Biochemist: The target is YhbS, a putative N-acetyltransferase from Litoreibacter, or possibly one domain of it, and the binder is a 92-residue minibinder.

Target sequence: MANIHITAARPADAKAILPMVHALATHHGDIPRVTEADLERDLSGGWLYGLIARNADGPAGYALLTRQAQAQFGLRGLDLHHLFVQPVAQGSGVGTALLKAAESLATDHGVAYIVIGANPDNEKAHGFYKSQGYDMQQATGQRFRKSLA

Starting binder: MIVFDDVDVSIDVFEDDDGRIVVYRKADDHIYYTPLDEGDTVEIFVLSGGYILVIYTDKNGKTETYLFRARNERSRRVRRRTGRRSVRVYRQ

Structure prediction before any mutation:
């Protein structure tokens, strides 16, 4: 039996998480610019909540979550921003374990909801999230961004 | 044997989308997610004094054992959501 152990990521876990963040970014065609210090800062400051999954071979995956608010309803939620499983650990239940742990983390923080995004063409992910009780949401308005650096 | 003392413990046993039995165990901020393979069994003993004993046995008879002592009776929960014979829950 494959035992998957998941803990909340502490700032000291940034060293173990960073290579996986780089791997996820590379798979998406991004150029990862995040540093260990960036992750340490954001895990310490509560900008990110983290989960790290380990199996017999070591770090097997991670999740990063960010806070949201729907102020007009007085609701707080978490956005499951990253969910990553090492290629060698895929099919062993790590992704489901991380999703369940993210939901547990959200419950422990007393928030009203958890959301996750998936690429429009990732039908496997869509089917999986629906099977886990997630409802697909309608897209809302355009978002505009201004760089402040 | 792995021991967790003075914890808030939650154990949930269910079937995943692929029909595998999963034992989800949370002891404070530690989560163990254990899908059972074919031929594996799990026995969960809910004992007096706030103890929960979990014994996994694989198809070859090899065991893994976990002992949890809950902070109090309200700090433990065991929920079985499958009727599969490979899962047994004993309550004292």
């Amino acid at each position: 039996m494959a035992n998957i152990h998941i803990t909340a990521a502490r700032p000291a876990d940034a060293k173990a998480i960073l290579p996986m963040v780089h791997a996820l970014a590379t798979h998406h065609g991004d150029i990862p610019r995040v540093t260990e210090a960036d992750l340490e800062r954001d895990l310490s400051g509560g900008w990110l909540y983290g989960l790290i999954a380990r199996n017999a071979d070591g770090p097997a995956g991670y999740a990063l979550l960010t806070r949201q608010a729907q102020a007009q309803f007085g609701l707080r939620g978490l956005d499951l921003h990253h969910l990553f499983v090492q290629p060698v650990a895929q099919g062993s239940g790590v992704g489901t374990a991380l999703l369940k742990a993210a939901e547990s983390l959200a419950t422990d923080h007393g928030v009203a909801y958890i959301v996750i995004g998936a690429n429009p063409d990732n039908e496997k992910a869509h089917g999986f999230y629906k099977s886990q009780g997630y409802d697909m949401q309608q897209a809302t308005g355009q978002r505009f961004r201004k760089s402040l650096a | 044997m792995i021991v967790f003392d003075d914890v808030d413990v939650s154990i949930d046993v269910f079937e995943d989308d692929d029909g595998r039995i999963v034992v989800y165990r949370k002891a404070d901020d530690h989560i163990y997610y254990t899908p059972l393979d074919e031929g594996d069994t799990v026995e969960i003993f809910v004992l007096s004094g706030g103890y929960i004993l979990v014994i996994y046995t694989d198809k070859n008879g090899k065991t893994e054992t976990y002992l949890f002592r809950a902070r109090n009776e309200r700090s433990r929960r065991v929920r079985r959501r499958t009727g599969r014979r490979s899962v047994r829950v004993y309550r004292q």

Where does the binder sit?

Structural biologist: On the target's N-terminal strand and the helices beside it. Binder strand 4 pairs with the backbone of target I4 and I6, while side chains reach target M1 and the helix running through T96 to D108. All structures and effects here come from computer prediction, with no laboratory measurement behind them.

Biochemist: Taking each mutant against the running best, what do the binder mutations R20Q and K26N do together?

Structural biologist: They are expected to hurt badly. Both lie in strand 3, where K26 hydrogen-bonds to target S104 and forms a salt bridge with target D108, and R20 grazes target G91. The mutant cannot be placed reliably. Losing the charge pair may matter, but either mutation could be responsible.

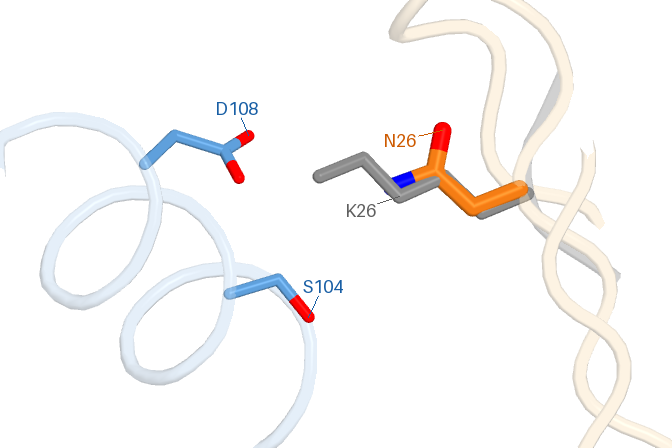
Binder K26N, with the old side chain gray, the new one orange and target S104 and D108 blue. Each close-up shows one of several predicted models, with close polar atoms joined by dashes; the description keeps to bonds found in a majority of the models.

Biochemist: What about Y24E, in the same strand?

Structural biologist: The predicted effect is negative. The tyrosine brushes target K100 and S104, while glutamate only brushes K100, forming no salt bridge despite its charge. Binder Y33 also shifts from target I4 and T96 toward I6, K100 and A101. A ring may suit this spot better than a charge.

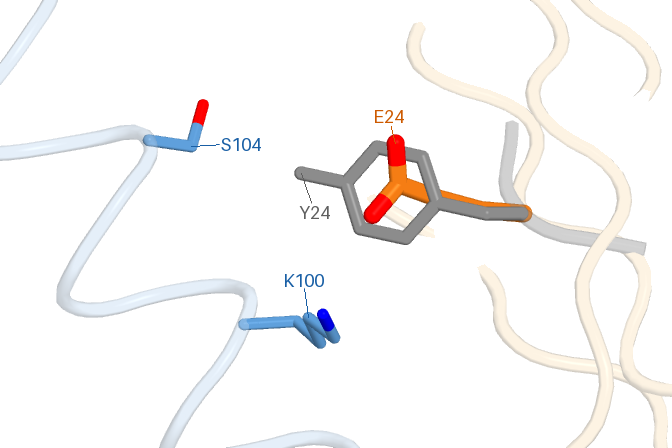
Binder Y24E beside target K100 and S104.

Biochemist: And Y56R, in strand 6?

Structural biologist: It is expected to hurt. Y56 rests against target M1, and with arginine the binder's position becomes uncertain. Aromatic rings pack well with methionine, which a flexible, charged side chain probably does less well.

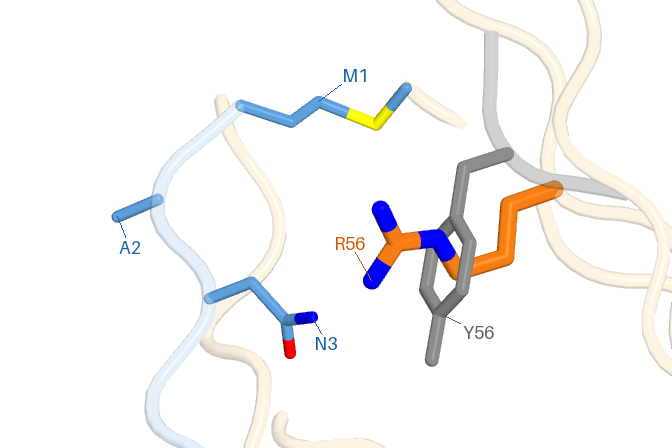
Binder Y56R with target M1, A2 and N3.

Biochemist: How does Y66N fare, in strand 7?

Structural biologist: Its predicted effect is strongly negative. Y66 hydrogen-bonds to target N3, and the mutant yields no dependable complex. Asparagine can also form hydrogen bonds, but may be too short to reach.

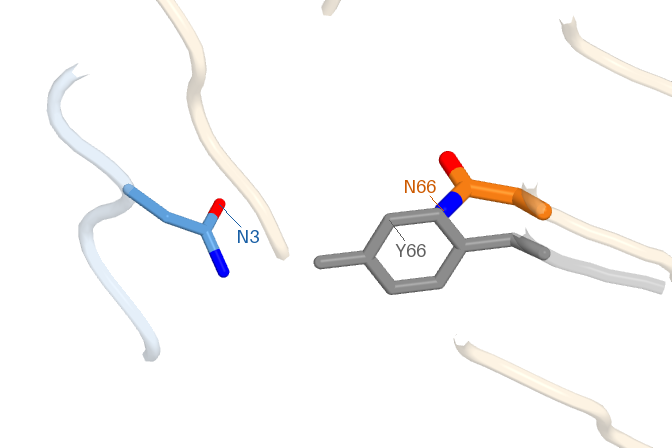
Binder Y66N near target N3.

Biochemist: What happens with I31A, in strand 4?

Structural biologist: That is expected to hurt a great deal. I31 pairs its backbone with target I6 and sets its side chain against target A101. With alanine, no trustworthy arrangement emerges. Since alanine has the same backbone groups, the missing hydrophobic bulk is the likely cause.

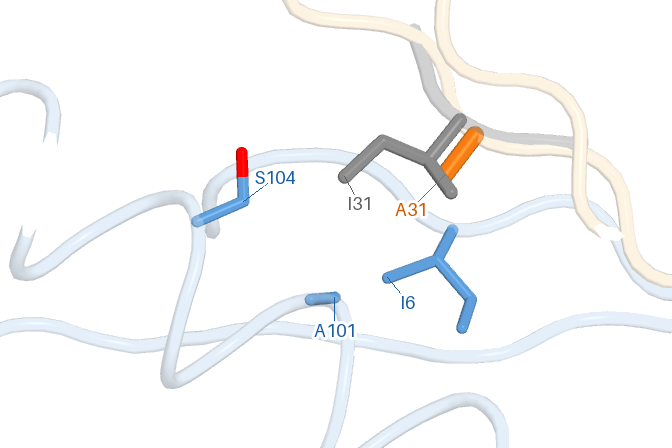
Binder I31A with target I6, A101 and S104.

Biochemist: And Y33N, two residues along?

Structural biologist: The predicted effect is large and negative. Y33 pairs with the backbone of target I4, and its ring lies against target I4, T96 and A97. The mutant's placement is unreliable, perhaps because a small polar side chain cannot cover this patch between strand and helix.

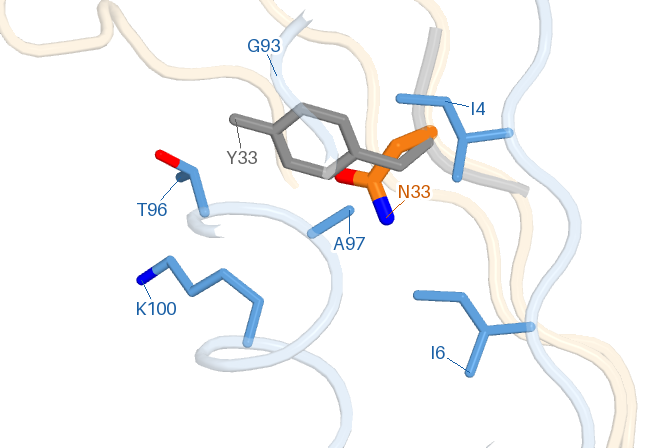
Binder Y33N among target I4, I6, T96, A97 and K100.

Biochemist: What about D17H, in a loop, with T57V in strand 6?

Structural biologist: Together they are predicted to be about neutral. D17 hydrogen-bonds to target S131 and Q132, whereas histidine only skims those two, T96 and F128. T57 grazes target M1, and valine makes no lasting contact. The contacts don't explain why losing those bonds costs so little. Neither mutation is kept.

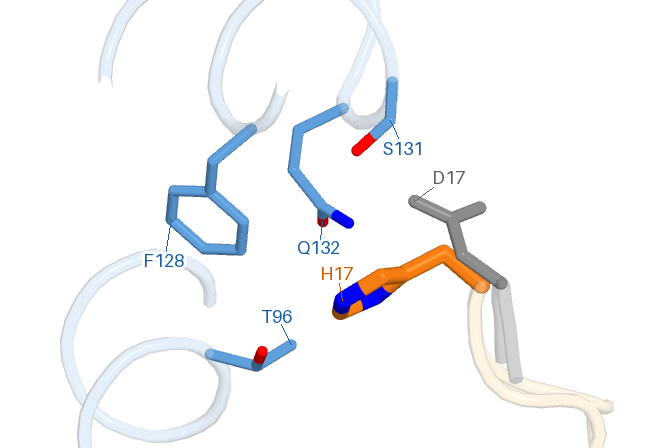
Binder D17H with target T96, F128, S131 and Q132.

Biochemist: Back in strand 4, what does Y32H do?

Structural biologist: It is expected to hurt. Both rings lie against target H5, but the mutant loses the hydrogen bond from binder R25 to target N3. The smaller, more polar ring may also be a poorer packing partner.

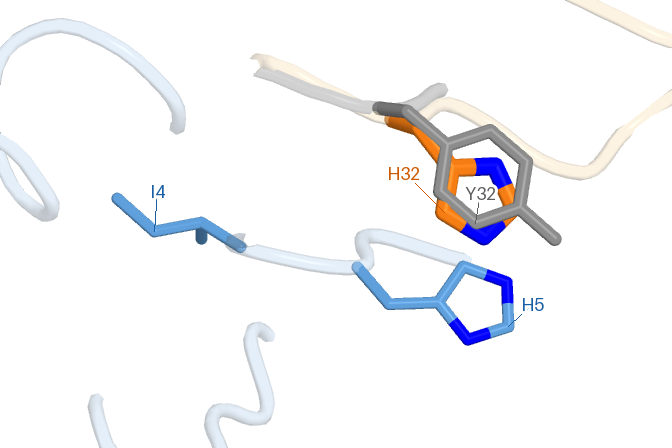
Binder Y32H beside target I4 and H5.

Biochemist: And R20L alone?

Structural biologist: A strongly negative effect is predicted. R20 makes only glancing contact with target G91, yet with leucine the binder has no reliable position. So faint a contact doesn't explain the result. It does caution against blaming K26N alone in the earlier pair.

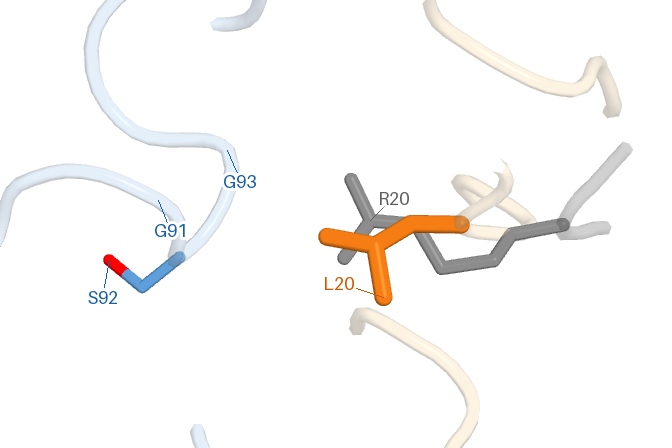
Binder R20L near target G91, S92 and G93.

Biochemist: What comes of the loop mutation D37R combined with Y56N?

Structural biologist: The pair is expected to hurt severely. Both original residues hold target M1, D37 by a hydrogen bond to its backbone and Y56 by packing. The mutant gives no convincing complex. Disturbing that hold is a plausible cause, though the two contributions can't be separated.

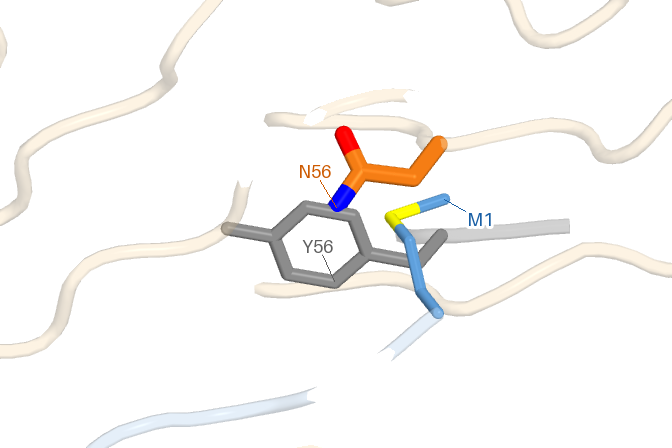
Binder Y56N beside target M1.

Biochemist: How about Y33F?

Structural biologist: The predicted effect is negative. Phenylalanine keeps the backbone bond to target I4 and the contact with A97, but its ring moves from target I4 and T96 to I6 and K100. The hydroxyl may help orient the ring. The starting design remains the running best.

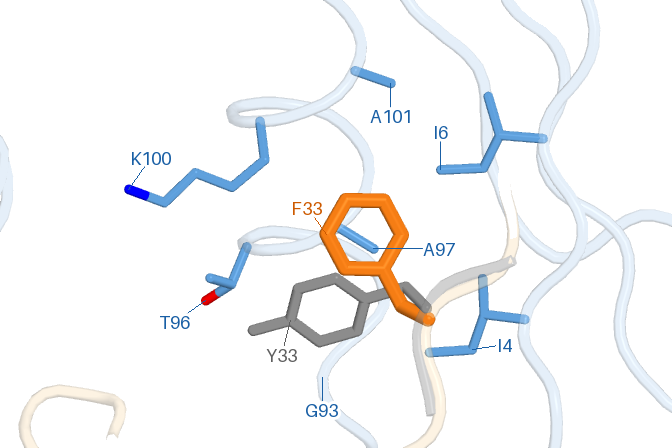
Binder Y33F among target I4, I6, T96, A97 and K100.

Biochemist: And P35I, at the end of strand 4?

Structural biologist: This one is expected to help, and it becomes the running best. Proline only brushes target M1, A2 and S92, while isoleucine forms a backbone hydrogen bond with A2. Proline lacks a backbone NH, so replacing it plausibly extends the strand pairing. Binder D40 also gains a bond to the backbone of target M1, although binder R25 loses target N3 and binder Y33 loses target T96.

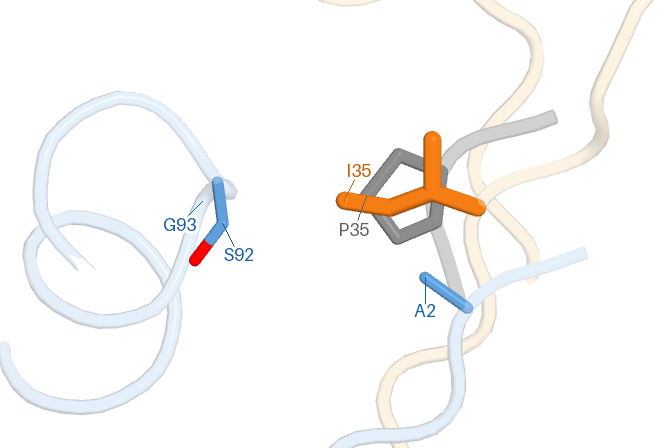
Binder P35I with target A2, S92 and G93.

Biochemist: On that background, what do Y24H and I35L do?

Structural biologist: Their predicted effect is sharply negative. Leucine keeps the backbone bond to target A2. Histidine gives up the tyrosine's light touch on target S104 without finding a steady partner, and binder F14 loses its packing against target K100. That suggests trouble along the helix, but leucine also favors strands less than isoleucine, and neither mutation is isolated.

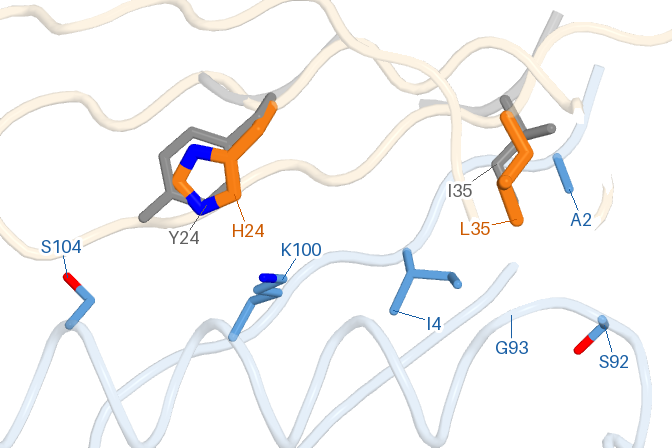
Binder I35L and Y24H with target A2, I4, S92, G93, K100 and S104.

Biochemist: What about I31V?

Structural biologist: Valine is expected to hurt. The backbone bond to target I6 survives, but the side chain now packs against I6 instead of target A101. As with alanine, it seems too short to reach the helix.

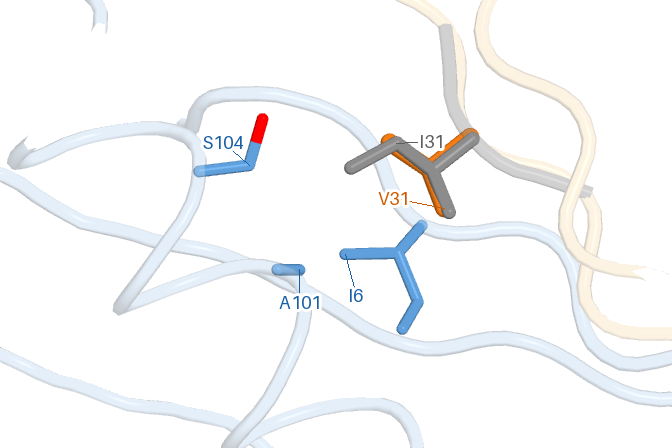
Binder I31V with target I6, A101 and S104.

Biochemist: And Y32F?

Structural biologist: The predicted effect is positive, so it joins P35I in the running best. Going into this mutation, Y32 both packs against target H5 and hydrogen-bonds to it. Phenylalanine keeps just the packing, and binder E64 gains a hydrogen bond to target N3. Taken with Y32H, this suggests a preference for a nonpolar ring.

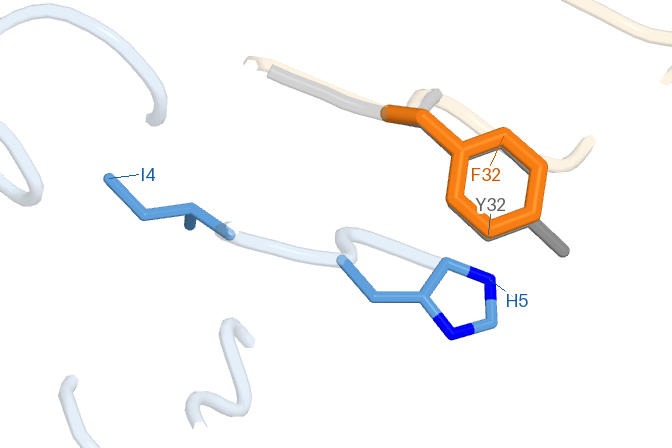
Binder Y32F beside target I4 and H5.

Biochemist: How does Y24F fare together with H30E, in strand 4?

Structural biologist: They are expected to help, and both are carried forward. Where Y24 only grazes target K100 and S104, F24 packs against K100, presumably along its hydrocarbon stem. E30 keeps a hydrogen bond to target H5 but loses histidine's packing against target H5 and T7. Either mutation, or both, could supply the gain.

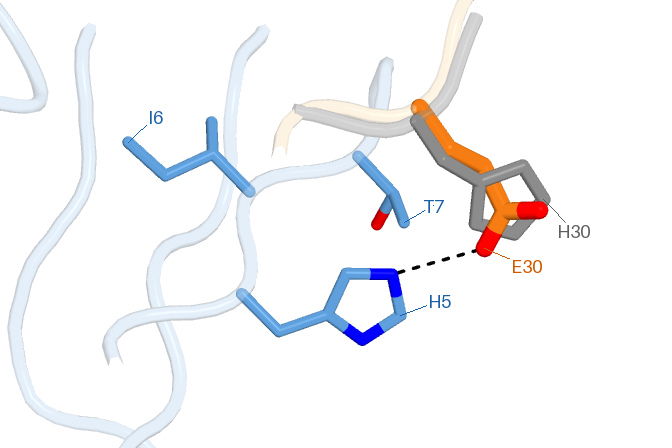
Binder H30E with target H5, I6 and T7.

Biochemist: What does D17N do?

Structural biologist: Essentially no change is predicted, so the running best keeps D17. Asparagine retains the hydrogen bond to target S131 and drops the one to Q132. As the mutant containing D17H also suggests, the charge here seems dispensable.

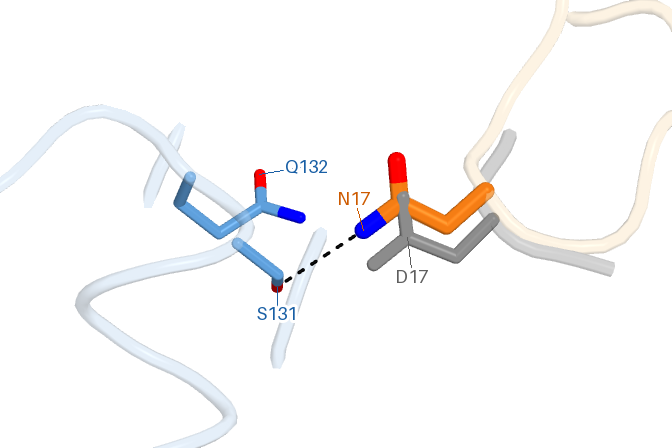
Binder D17N beside target S131 and Q132.

Biochemist: Which design comes out best overall?

Structural biologist: The one carrying Y24F, H30E, Y32F and P35I. Relative to the start, their combined predicted effect is strongly positive, and the interface is modelled with confidence.

Final binder: MIVFDDVDVSIDVFEDDDGRIVVFRKADDEIFYTILDEGDTVEIFVLSGGYILVIYTDKNGKTETYLFRARNERSRRVRRRTGRRSVRVYRQ

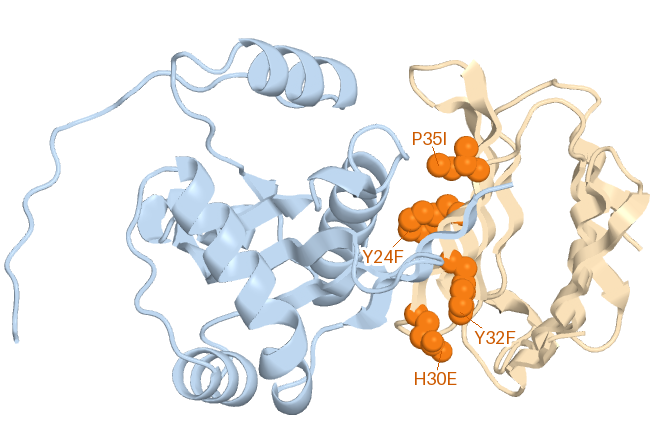
The whole final complex, with the target pale blue, the binder pale orange and side chains that differ from the start as orange spheres.

Biochemist: So what does this target want from a binder?

Structural biologist: The predictions favor a strand that pairs with target I6, I4 and A2 through binder positions 31, 33 and 35. They prefer isoleucine at 31, long enough to reach the helix, phenylalanine at 32 against target H5, tyrosine at 33, and isoleucine over proline at 35. Around that strand, the favored design sets F14 and F24 against target K100, pairs K26 with target D108, bonds E30 to target H5, and surrounds target M1 with T34, L36, D37, D40 and an aromatic Y56. Of these outer choices, only Y56 is supported by a single mutation.

The predictions argue against shrinking binder 31 or 33, removing the hydroxyl at 33, or placing glutamate at 24, histidine at 32 or arginine at 56. They also favor keeping binder R20 and Y66, although neither is a main contact in the final complex. Binder position 17 appears more tolerant.